Reading a small binder against a PadR-type regulator, one swap at a time

A binder for this site had to solve two problems at once. The surface was largely oily, with aromatic and aliphatic side chains that reward close, greasy packing, but acids and bases were scattered among them. A side chain that suited one spot could therefore be a poor match a few ångströms away, and a charge could be either an anchor or a burden.

The target was a PadR N-terminal domain-containing transcription regulator from Streptomyces, a member of a family of DNA-binding proteins. The binder was a minibinder of 64 residues.

Target sequence: MGPLHGHEIRRIAEVTSVSSWGGVSVGALYRELRTMDEGGLVESVRTEQVGRRPARTVYRITPSGEGELRDLREQAVTQVHHGTDPFGVALLFTRTSELPTLLDLLERRREAVLTMRNDIEAESRALREAGQIGPLDAAMFRRRVMQLDADLLWQDELDRTITETVAAEQRVGEELPADGTTGPTAEVSP

Starting binder sequence: MREFLREVIRALFPDLTDEEVEKVLDEQAQGKPKGISAPIVAIVELSLLRLWFKGYNFDPLSSS

Structure prediction before any mutation:
């Protein structure tokens, strides 16, 4: 492998070892920067050597890039995004016979939601006490906590729906055998 | 969040010193990036928004 391949392999290995990026790899970021450069959204600019600082290549945003940033910011703020997740799929395909099992899984989900909520609140509090949170950052933390609290309230409603459905199924099952002609023998056989 | 942005900046601008990265982060947190920090912050934001609209799942508040 040539010198460029060795450098790229090392960067790729570093990227794959980092899982704290929330699903965005360093490789994806690097490819996006190159795509933006090829598309004229950014441009490479070489700096002059200053004292012991070597000349280096830096990027600047172009007028076209500024236009796209403005457009994407507008879309990000004004378009309501509805994400999909596997929980919704599992919920919609749950058979009636599986509802008691689903209630057990929902209790584990509640614990996970509470843990996440408390971790976010603790992080927010630590940053406030350190004086390292701006008002927009604080709003983002508050929004996340409010979303998780709403999820807990929604799960309370879901638990009631499932419990009522299970109760209704039990009443149907109890009515079906009521017309037995001979019924089970009550005979006790020691 | 600050840890996430630090790693994004390091990935996009590997030639910045640690001191330069922290200055960018401080100025971004104040909402007033200046000098070399302004284009760096703009490029970071543009990159993240483009990836998000392409379907990448990320949460800058996540620490995991």
């Amino acid at each position: 492998m040539g010198p460029l391949h060795g450098h790229e392999i090392r960067r790729i290995a570093e990227v794959t070892s980092v899982s704290s990026w929330g699903g965005v790899s360093v490789g994806a970021l690097y490819r996006e920067l190159r795509t933006m450069d090829e598309g004229g959204l950014v441009e490479s600019v070489r700096t002059e050597q200053v004292g012991r600082r070597p000349a280096r290549t830096v990027y600047r945003i172009t007028p076209s890039g500024e236009g796209e940033l403005r457009d994407l910011r507008e879309q990000a703020v004004t378009q309501v995004h509805h994400g999909t997740d596997p929980f919704g799929v599992a919920l919609l395909f749950t058979r009636t016979s599986e509802l008691p099992t689903l209630l057990d899984l929902l209790e584990r989900r509640r614990e996970a939601v509470l843990t996440m909520r408390n971790d976010i609140e603790a992080e927010s509090r630590a940053l406030r006490e350190a004086g390292q949170i701006g008002p927009l950052d604080a709003a983002m933390f508050r929004r996340r906590v409010m979303q998780l609290d709403a999820d807990l309230l929604w799960q309370d409603e879901l638990d009631r729906t499932i419990t009522e459905t299970v109760a209704a199924e039990q009443r149907v099952g109890e009515e079906l055998p009521a017309d037995g002609t001979t019924g089970p023998t009550a005979e006790v056989s020691p | 969040m600050r840890e996430f942005l630090r790693e994004v900046i390091r990935a996009l601008f590997p030639d910045l010193t640690d001191e330069e990265v922290e200055k960018v982060l401080d100025e971004q947190a104040q909402g007033k990036p200046k000098g070399i920090s302004a284009p760096i912050v703009a490029i970071v934001e543009l990159s993240l928004l483009r990836l998000w609209f392409k379907g990448y799942n990320f949460d800058p508040l996540s620490s995991s």

No binding was measured for this account; every structure and every outcome came from computation.

In the starting model, the binder's helix 1 laid Phe4, Glu7 and Ala11 against the target's Trp21, and Val8 and Leu12 against the target's Leu29. Helix 3 carried much of the rest: Leu46 among the target's Met36, Gly65, Glu68 and Leu69, and Arg50 in salt bridges with the target's Glu32 and Glu68. The C-terminal loop placed Leu61 near the target's Met140 and Phe141. This design was the first reference, and each round was compared with the best design so far.

The first round made V8A + L12F + L46P, two swaps in helix 1 and one in helix 3. Together they were predicted to destabilize the complex by a large margin, and the reference stayed. Val8 had touched the target's Leu29, Leu12 had touched Leu29 and Leu33, and Leu46 had sat on Met36 and Leu69. The variant could not be placed reliably, so its new contacts could not be read. Proline tends to break a helix, which may have contributed through L46P, but the three swaps were not separated.

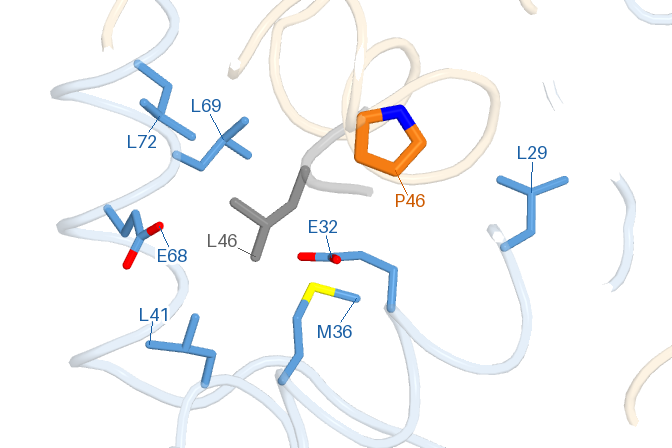
Close-up of L46P, with the variant laid onto the earlier design's pose: old side chain gray, new one orange, and the target's Leu29, Glu32, Met36, Leu41, Glu68, Leu69 and Leu72 blue. These views use one predicted model apiece and draw its polar contacts as dashes; some don't hold up in repeat predictions, and the text doesn't count them.

Next came F53P + Y56E + L61F, at the end of helix 3 and in the loop after it. This was a predicted loss, and the reference was kept. Phe53 had packed on the target's Leu72, Gln75 and Ala76, Tyr56 on Ala28, and Leu61 on Met140, Phe141 and Arg144. None of the replacements held a steady contact, and the binder's Asp59 also lost its salt bridge with the target's Arg144. A likely reason is the loss of oily surface, though no single swap could be blamed.

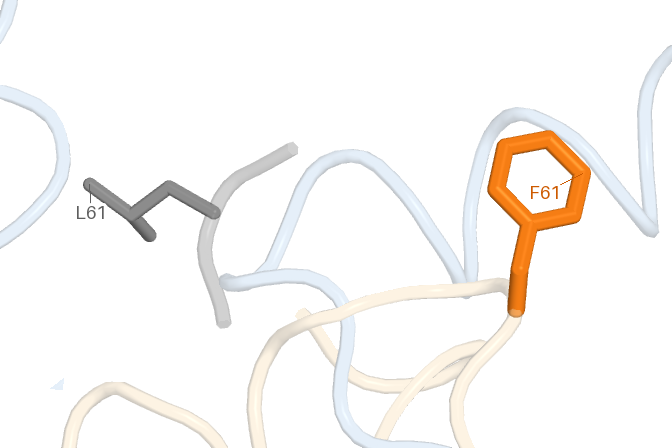
Close-up of L61F, with the old binder laid onto the new pose.

The third round paired V8I in helix 1 with F58Y in the loop. The prediction barely moved, so the reference stood. Ile8 still packed on the target's Leu29, as expected of another oily side chain. Phe58 had touched the target's Gly22 and Val24 and shared a backbone-to-backbone hydrogen bond with Gly22; Tyr58 kept neither. The pose shifted, and Leu12 picked up the target's Tyr30 while Asp59 lost Arg144. Perhaps these changes offset one another.

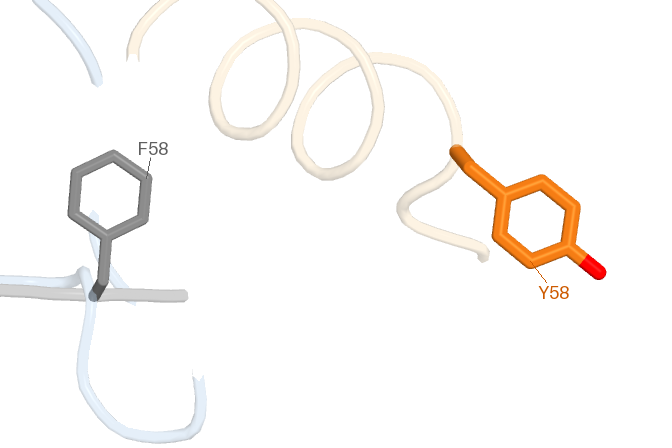
Close-up of F58Y, with the old binder laid onto the new pose.

R50K + F58I followed, and again there was no clear predicted change; the reference was not replaced. Lys50 kept the salt bridges with the target's Glu32 and Glu68, stayed against Met36 and Leu41, and added Leu72. That fits simple charge matching, since lysine is basic like arginine. Ile58, like Tyr58 before it, lost the contacts with Gly22 and Val24, with no visible cost.

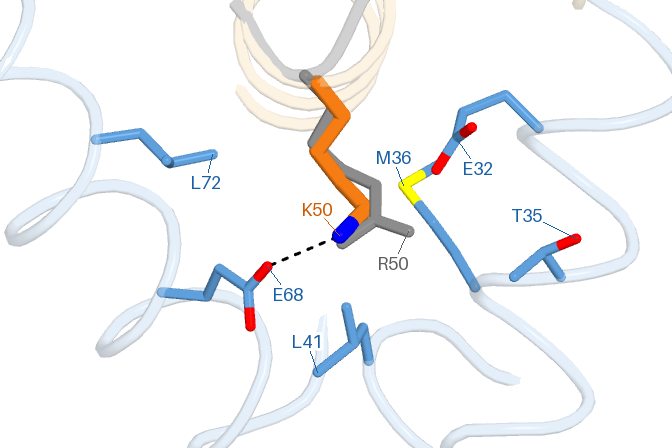
Close-up of R50K, with the target's Glu32, Thr35, Met36, Leu41, Glu68 and Leu72.

The fifth round joined P39L, at the start of helix 3, to L46K further along it. The pair was predicted to destabilize the complex severely, and the reference remained. Pro39 had only grazed the target's Tyr59, whereas Leu46 had been packed among Met36, Gly65, Glu68 and Leu69. No trustworthy arrangement emerged for the variant. A charged lysine is a poor substitute for leucine beside Met36 and Leu69, which may explain part of the loss, but P39L was not tested apart from it.

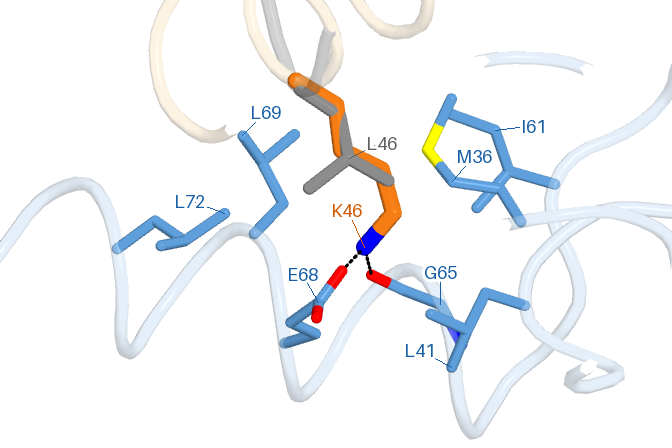
Close-up of L46K, with the target's Met36, Leu41, Ile61, Gly65, Glu68, Leu69 and Leu72.

A11K + E20F + L51T then touched all three helices. The result was a predicted loss, and the reference was retained. Ala11 had packed on the target's Trp21 and Val26; Lys11 kept only Val26. Glu20 had formed a salt bridge with Arg56, and Phe20 found nothing steady. Leu51 had lain on Leu29 and Glu32, while Thr51 met Val24 and Leu29. Threonine is smaller and more polar than leucine, so weaker oily packing is one plausible cause, but the pose shifted and the effects were not separable.

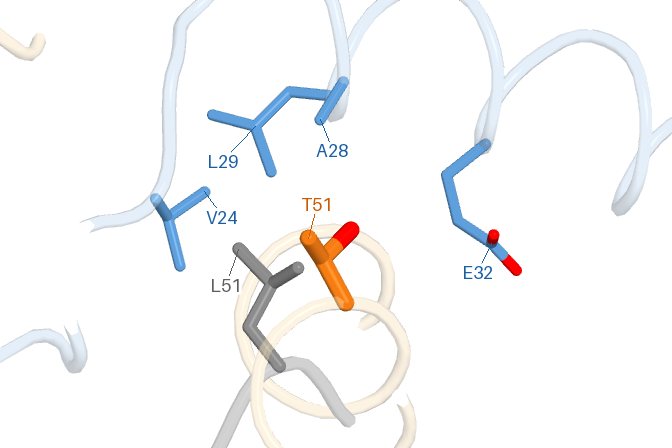
Close-up of L51T, with the target's Val24, Ala28, Leu29 and Glu32.

In the seventh round the swaps were F13Q + E20K + F58R. The outcome was about level with the reference, which stayed in place. Gln13's side chain gained a hydrogen bond to the backbone of the target's Tyr59, where Phe13 had merely brushed that residue. Lys20 gave up the salt bridge with the target's Arg56, as two basic groups would, and Arg58 lost the contacts with Gly22 and Val24. The new hydrogen bond may have balanced the losses.

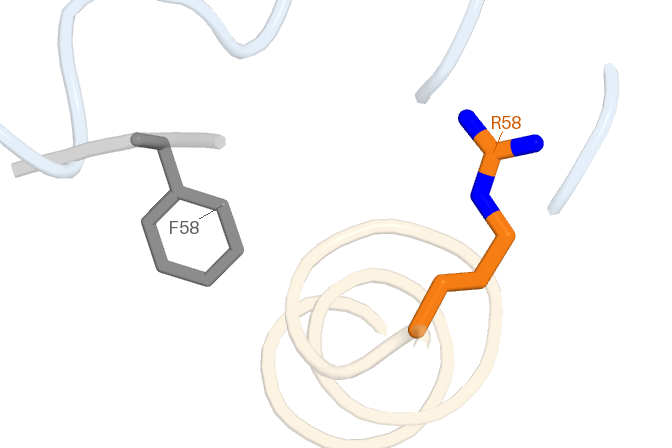
Close-up of F58R, with the old binder laid onto the new pose.

I43E + L46V, both in helix 3, came next. They brought a large predicted loss, so the reference was unchanged. Ile43 had packed on the target's Val42, Tyr59 and Arg60, and Leu46 on Met36, Gly65, Glu68 and Leu69. The model gave no dependable placement for the variant. Glutamate puts a charge where isoleucine had met Val42, and valine is smaller than leucine; either could have hurt, and the round could not say which.

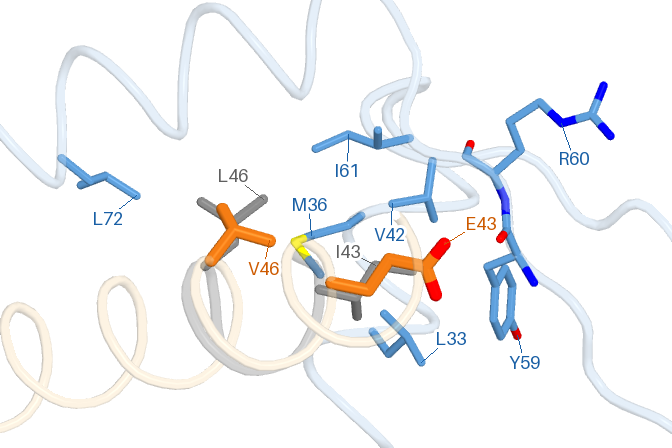
Close-up of L46V and I43E, with the target's Leu33, Met36, Val42, Tyr59, Arg60, Ile61 and Leu72.

D15Y + E45Y + R50Q was the ninth round, and it was predicted to destabilize the complex; the reference held. Tyr15 replaced a backbone hydrogen bond to the target's Arg56 with packing on Arg56 and Val58. Tyr45 still lay on Leu69 and Arg73 but lost the salt bridge with Arg73. Gln50 kept a hydrogen bond to Glu68, yet both of Arg50's salt bridges, with Glu32 and Glu68, were gone. Lost charge pairing probably mattered, though its share at each position was unknown.

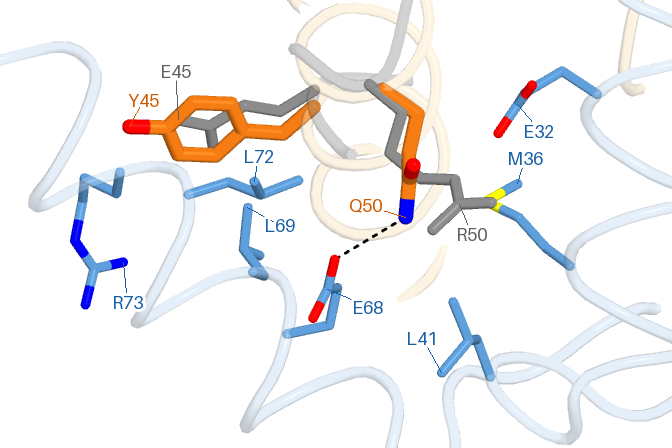
Close-up of R50Q and E45Y, with the target's Glu32, Met36, Leu41, Glu68, Leu69, Leu72 and Arg73.

Another helix 3 pair, L46E + L51P, was tried after that. It was a large predicted loss, and the reference carried on. Leu46 had filled its place by the target's Met36 and Leu69, and Leu51 had rested on Leu29 and Glu32. The variant's position was too uncertain to interpret. Glu46 would put an acid near the target's own Glu68, and Pro51 could disturb the helix; both are reasonable suspects, neither isolated.

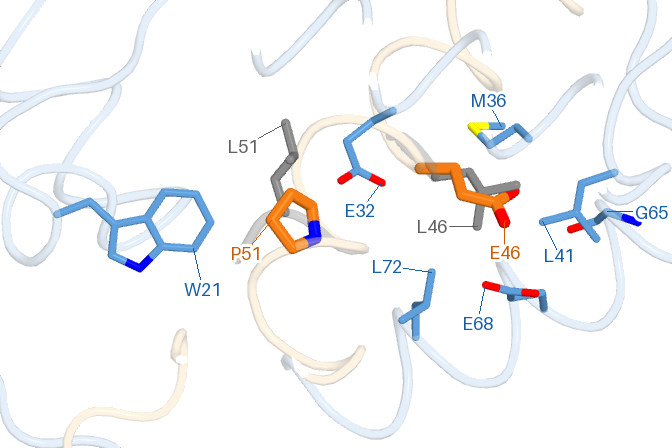
Close-up of L46E and L51P, with the target's Trp21, Glu32, Met36, Leu41, Gly65, Glu68 and Leu72.

N57G + L61N moved the work back to the C-terminal loop. Predicted stability stayed much the same, and the reference was kept. Asn57 had only skimmed the target's Gly22, Gly23 and Val24, so little was at stake there. Leu61 lost its packing on Met140, Phe141 and Arg144, and Asp59 lost its salt bridge with Arg144. Why this cost so little was not clear from the contacts.

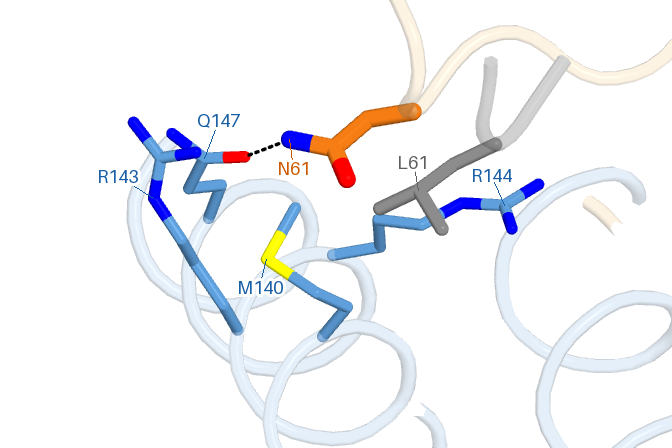
Close-up of L61N, with the old binder laid onto the new pose and the target's Met140, Arg143, Arg144 and Gln147.

The twelfth round combined P39Q + L49E in helix 3 with S62G in the loop. It was predicted to stabilize the complex, and all three swaps were carried into a new reference. Gln39's side chain hydrogen-bonded to the backbone of the target's Ile61, where Pro39 had only grazed Tyr59. Glu49 kept Leu72 but no longer packed on Arg73, and Gly62 lightly touched Trp21. An acid near basic Arg73 is sensible chemistry, though no steady salt bridge formed, and the gain belonged to the trio.

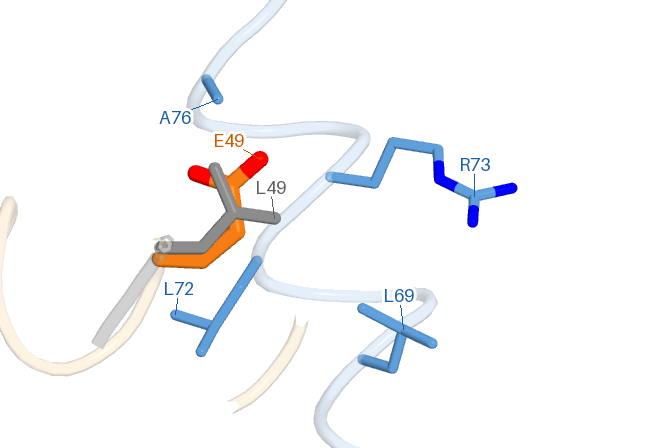
Close-up of L49E, with the target's Leu69, Leu72, Arg73 and Ala76.

Against that new reference, E7M + N57R + L61F was tried. No meaningful change was predicted, and the reference stayed. Met7 reached the target's Val18 and Leu29 as well as the Trp21 that Glu7 had touched. Arg57 kept the backbone-to-backbone hydrogen bond with Gly23 that Asn57 had in this reference. Phe61 held Phe141 and gained a backbone hydrogen bond to Arg144, but lost Met140. The added oily contact from Met7 may have been offset by the losses nearby.

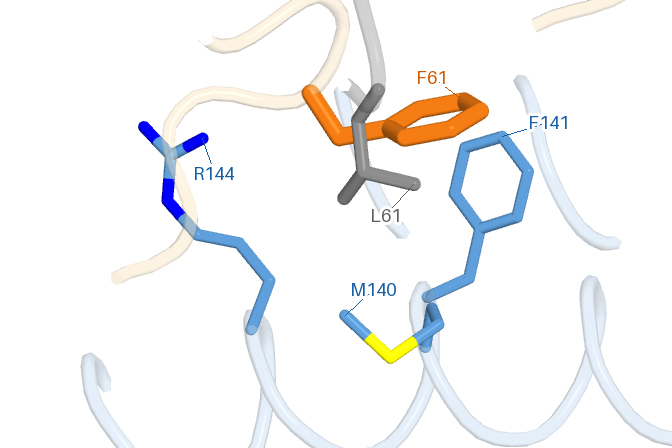
Close-up of L61F, with the target's Met140, Phe141 and Arg144.

Helix 2 was the site of the next round, K23R + Q28R. The pair was a predicted gain, and both swaps were carried forward in a new reference. Residue 23 had no steady contact with the target before or after. Gln28 had none either, but Arg28 formed a salt bridge with the target's Asp137. That pairing of opposite charges is the likeliest reason for the gain, although K23R was never tested alone.

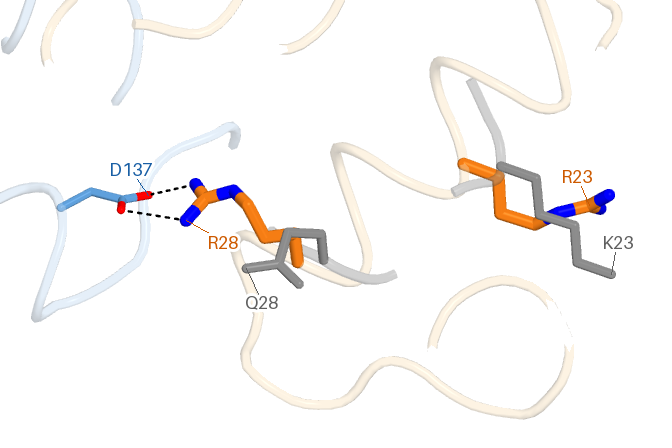
Close-up of Q28R and K23R, with the target's Asp137.

R50Y + F53I returned to helix 3. The pair was predicted to destabilize the complex strongly, and the reference survived. Tyr50 still lay against the target's Glu32, Met36 and Leu41 and hydrogen-bonded to Glu68, but it could not replace Arg50's salt bridges with Glu32 and Glu68. Ile53 only skimmed Leu72, where Phe53 had packed on Leu72, Gln75 and Ala76. Lost charge and lost aromatic bulk both fit the result.

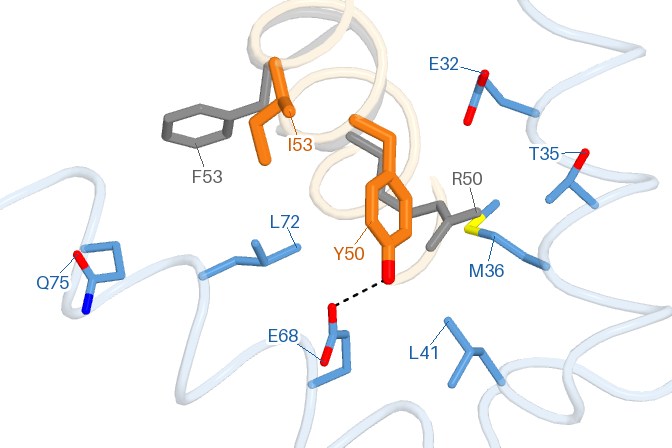
Close-up of R50Y and F53I, with the target's Glu32, Thr35, Met36, Leu41, Glu68, Leu72 and Gln75.

The sixteenth round was M1K + Q39S. It gave a large predicted loss, leaving the reference as it was. In this reference, Met1's backbone had hydrogen-bonded to the target's Glu123 while its side chain packed on Asp137, Met140 and Phe141. Lys1 just brushed Trp21 and Asp137, and Arg28's salt bridge with Asp137 disappeared too. Ser39 kept the hydrogen bond to Ile61's backbone, so the contacts pointed more toward position 1, where oily packing was lost.

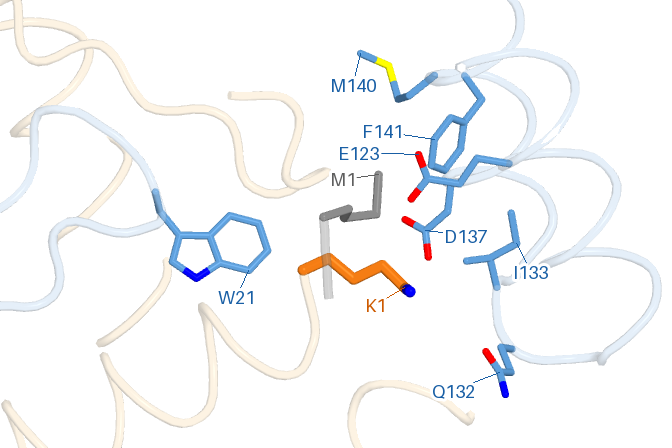
Close-up of M1K, with the target's Trp21, Glu123, Gln132, Ile133, Asp137, Met140 and Phe141.

Then came A42V + L46I in helix 3 and D59Y in the loop. A large predicted loss followed, and the reference was not displaced. Val42 still packed on the target's Ile61, and Ile46 touched the same four residues as Leu46. Tyr59 exchanged Asp59's salt bridge with Arg144 for packing on Gly22 and a backbone-to-backbone hydrogen bond with Trp21. Earlier rounds had lost that salt bridge without clear harm, so the contacts did not fully explain the size of this drop.

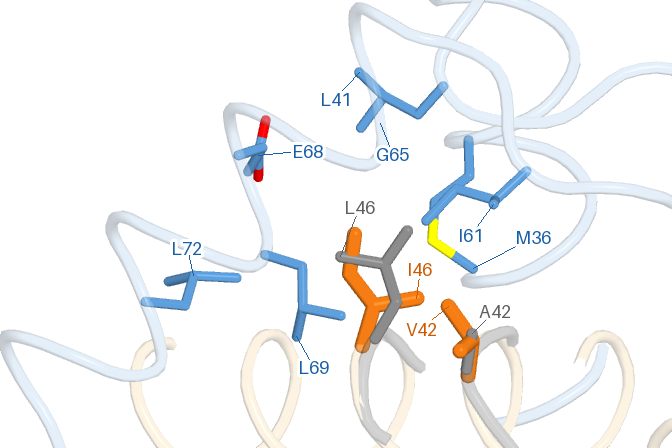
Close-up of L46I and A42V, with the target's Met36, Leu41, Ile61, Gly65, Glu68, Leu69 and Leu72.

The last round tested M1F + N57S + D59N. It too was predicted to destabilize the complex by a wide margin, and the reference stood. Phe1 kept the backbone hydrogen bond to the target's Glu123 and the packing on Asp137 and Phe141, trading Met140 for Ile133. Ser57 gained a backbone-to-backbone hydrogen bond with Gly23. Asn59, having no charge, lost the salt bridge with Arg144, but the contacts alone did not account for so large an effect.

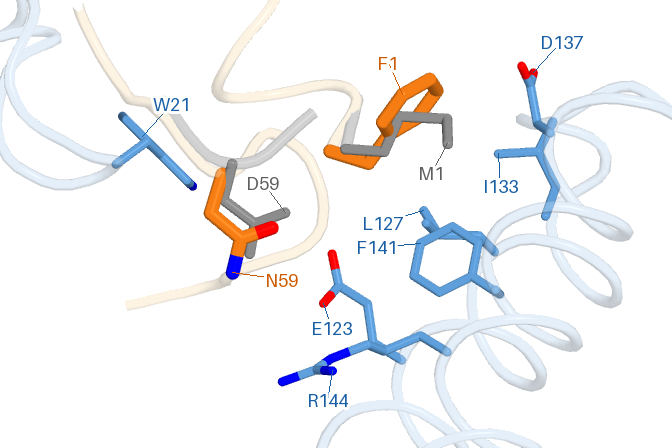
Close-up of M1F and D59N, with the target's Trp21, Glu123, Leu127, Ile133, Asp137, Phe141 and Arg144.

The best design overall was therefore the reference set by K23R + Q28R, which also carried P39Q + L49E + S62G. Relative to the starting binder it showed a large predicted gain, and its modelled interface was confident.

Final binder sequence: MREFLREVIRALFPDLTDEEVERVLDERAQGKPKGISAQIVAIVELSLERLWFKGYNFDPLGSS

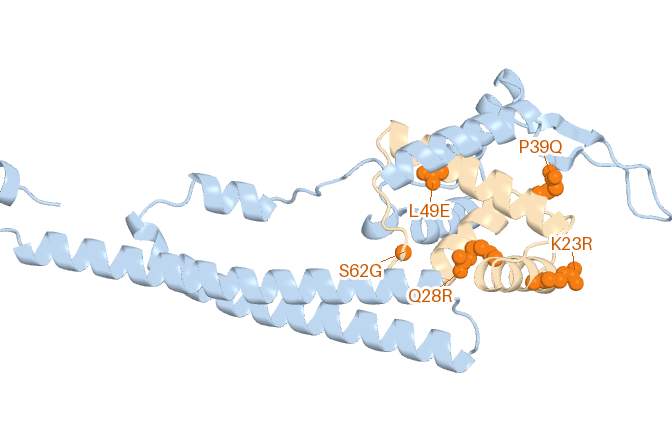
The whole final complex, with the target pale blue, the binder pale orange, and the side chains that differ from the start shown as orange spheres.

Taken together, the predictions favored a binder whose helix 3 carried the core of the interface. Position 46 called for leucine: proline, lysine, valine, glutamate and isoleucine all arrived with large losses, though always beside other swaps. Position 50 favored a basic side chain facing the target's Glu32 and Glu68; lysine was tolerated, while glutamine and tyrosine appeared in losing combinations. Oily residues also seemed the safer choice at 43 and 51, and phenylalanine at 53, with the same caution about partners. In helix 1, position 8 accepted isoleucine in place of valine.

Around that core, the predictions favored well-placed polar groups: arginine at 28 to meet the target's Asp137, glutamate at 49 near Arg73, and glutamine at 39 to reach the backbone of Ile61, the last two credited only as part of a set. Methionine at 1 and aspartate at 59 were best left alone, since their replacements came only in rounds with large losses, even if the reasons stayed partly open. Position 58 was forgiving, and 61 often was. What the predictions advised against was proline within helix 3, charge at the oily positions 43 and 46, and the removal of the basic group at 50.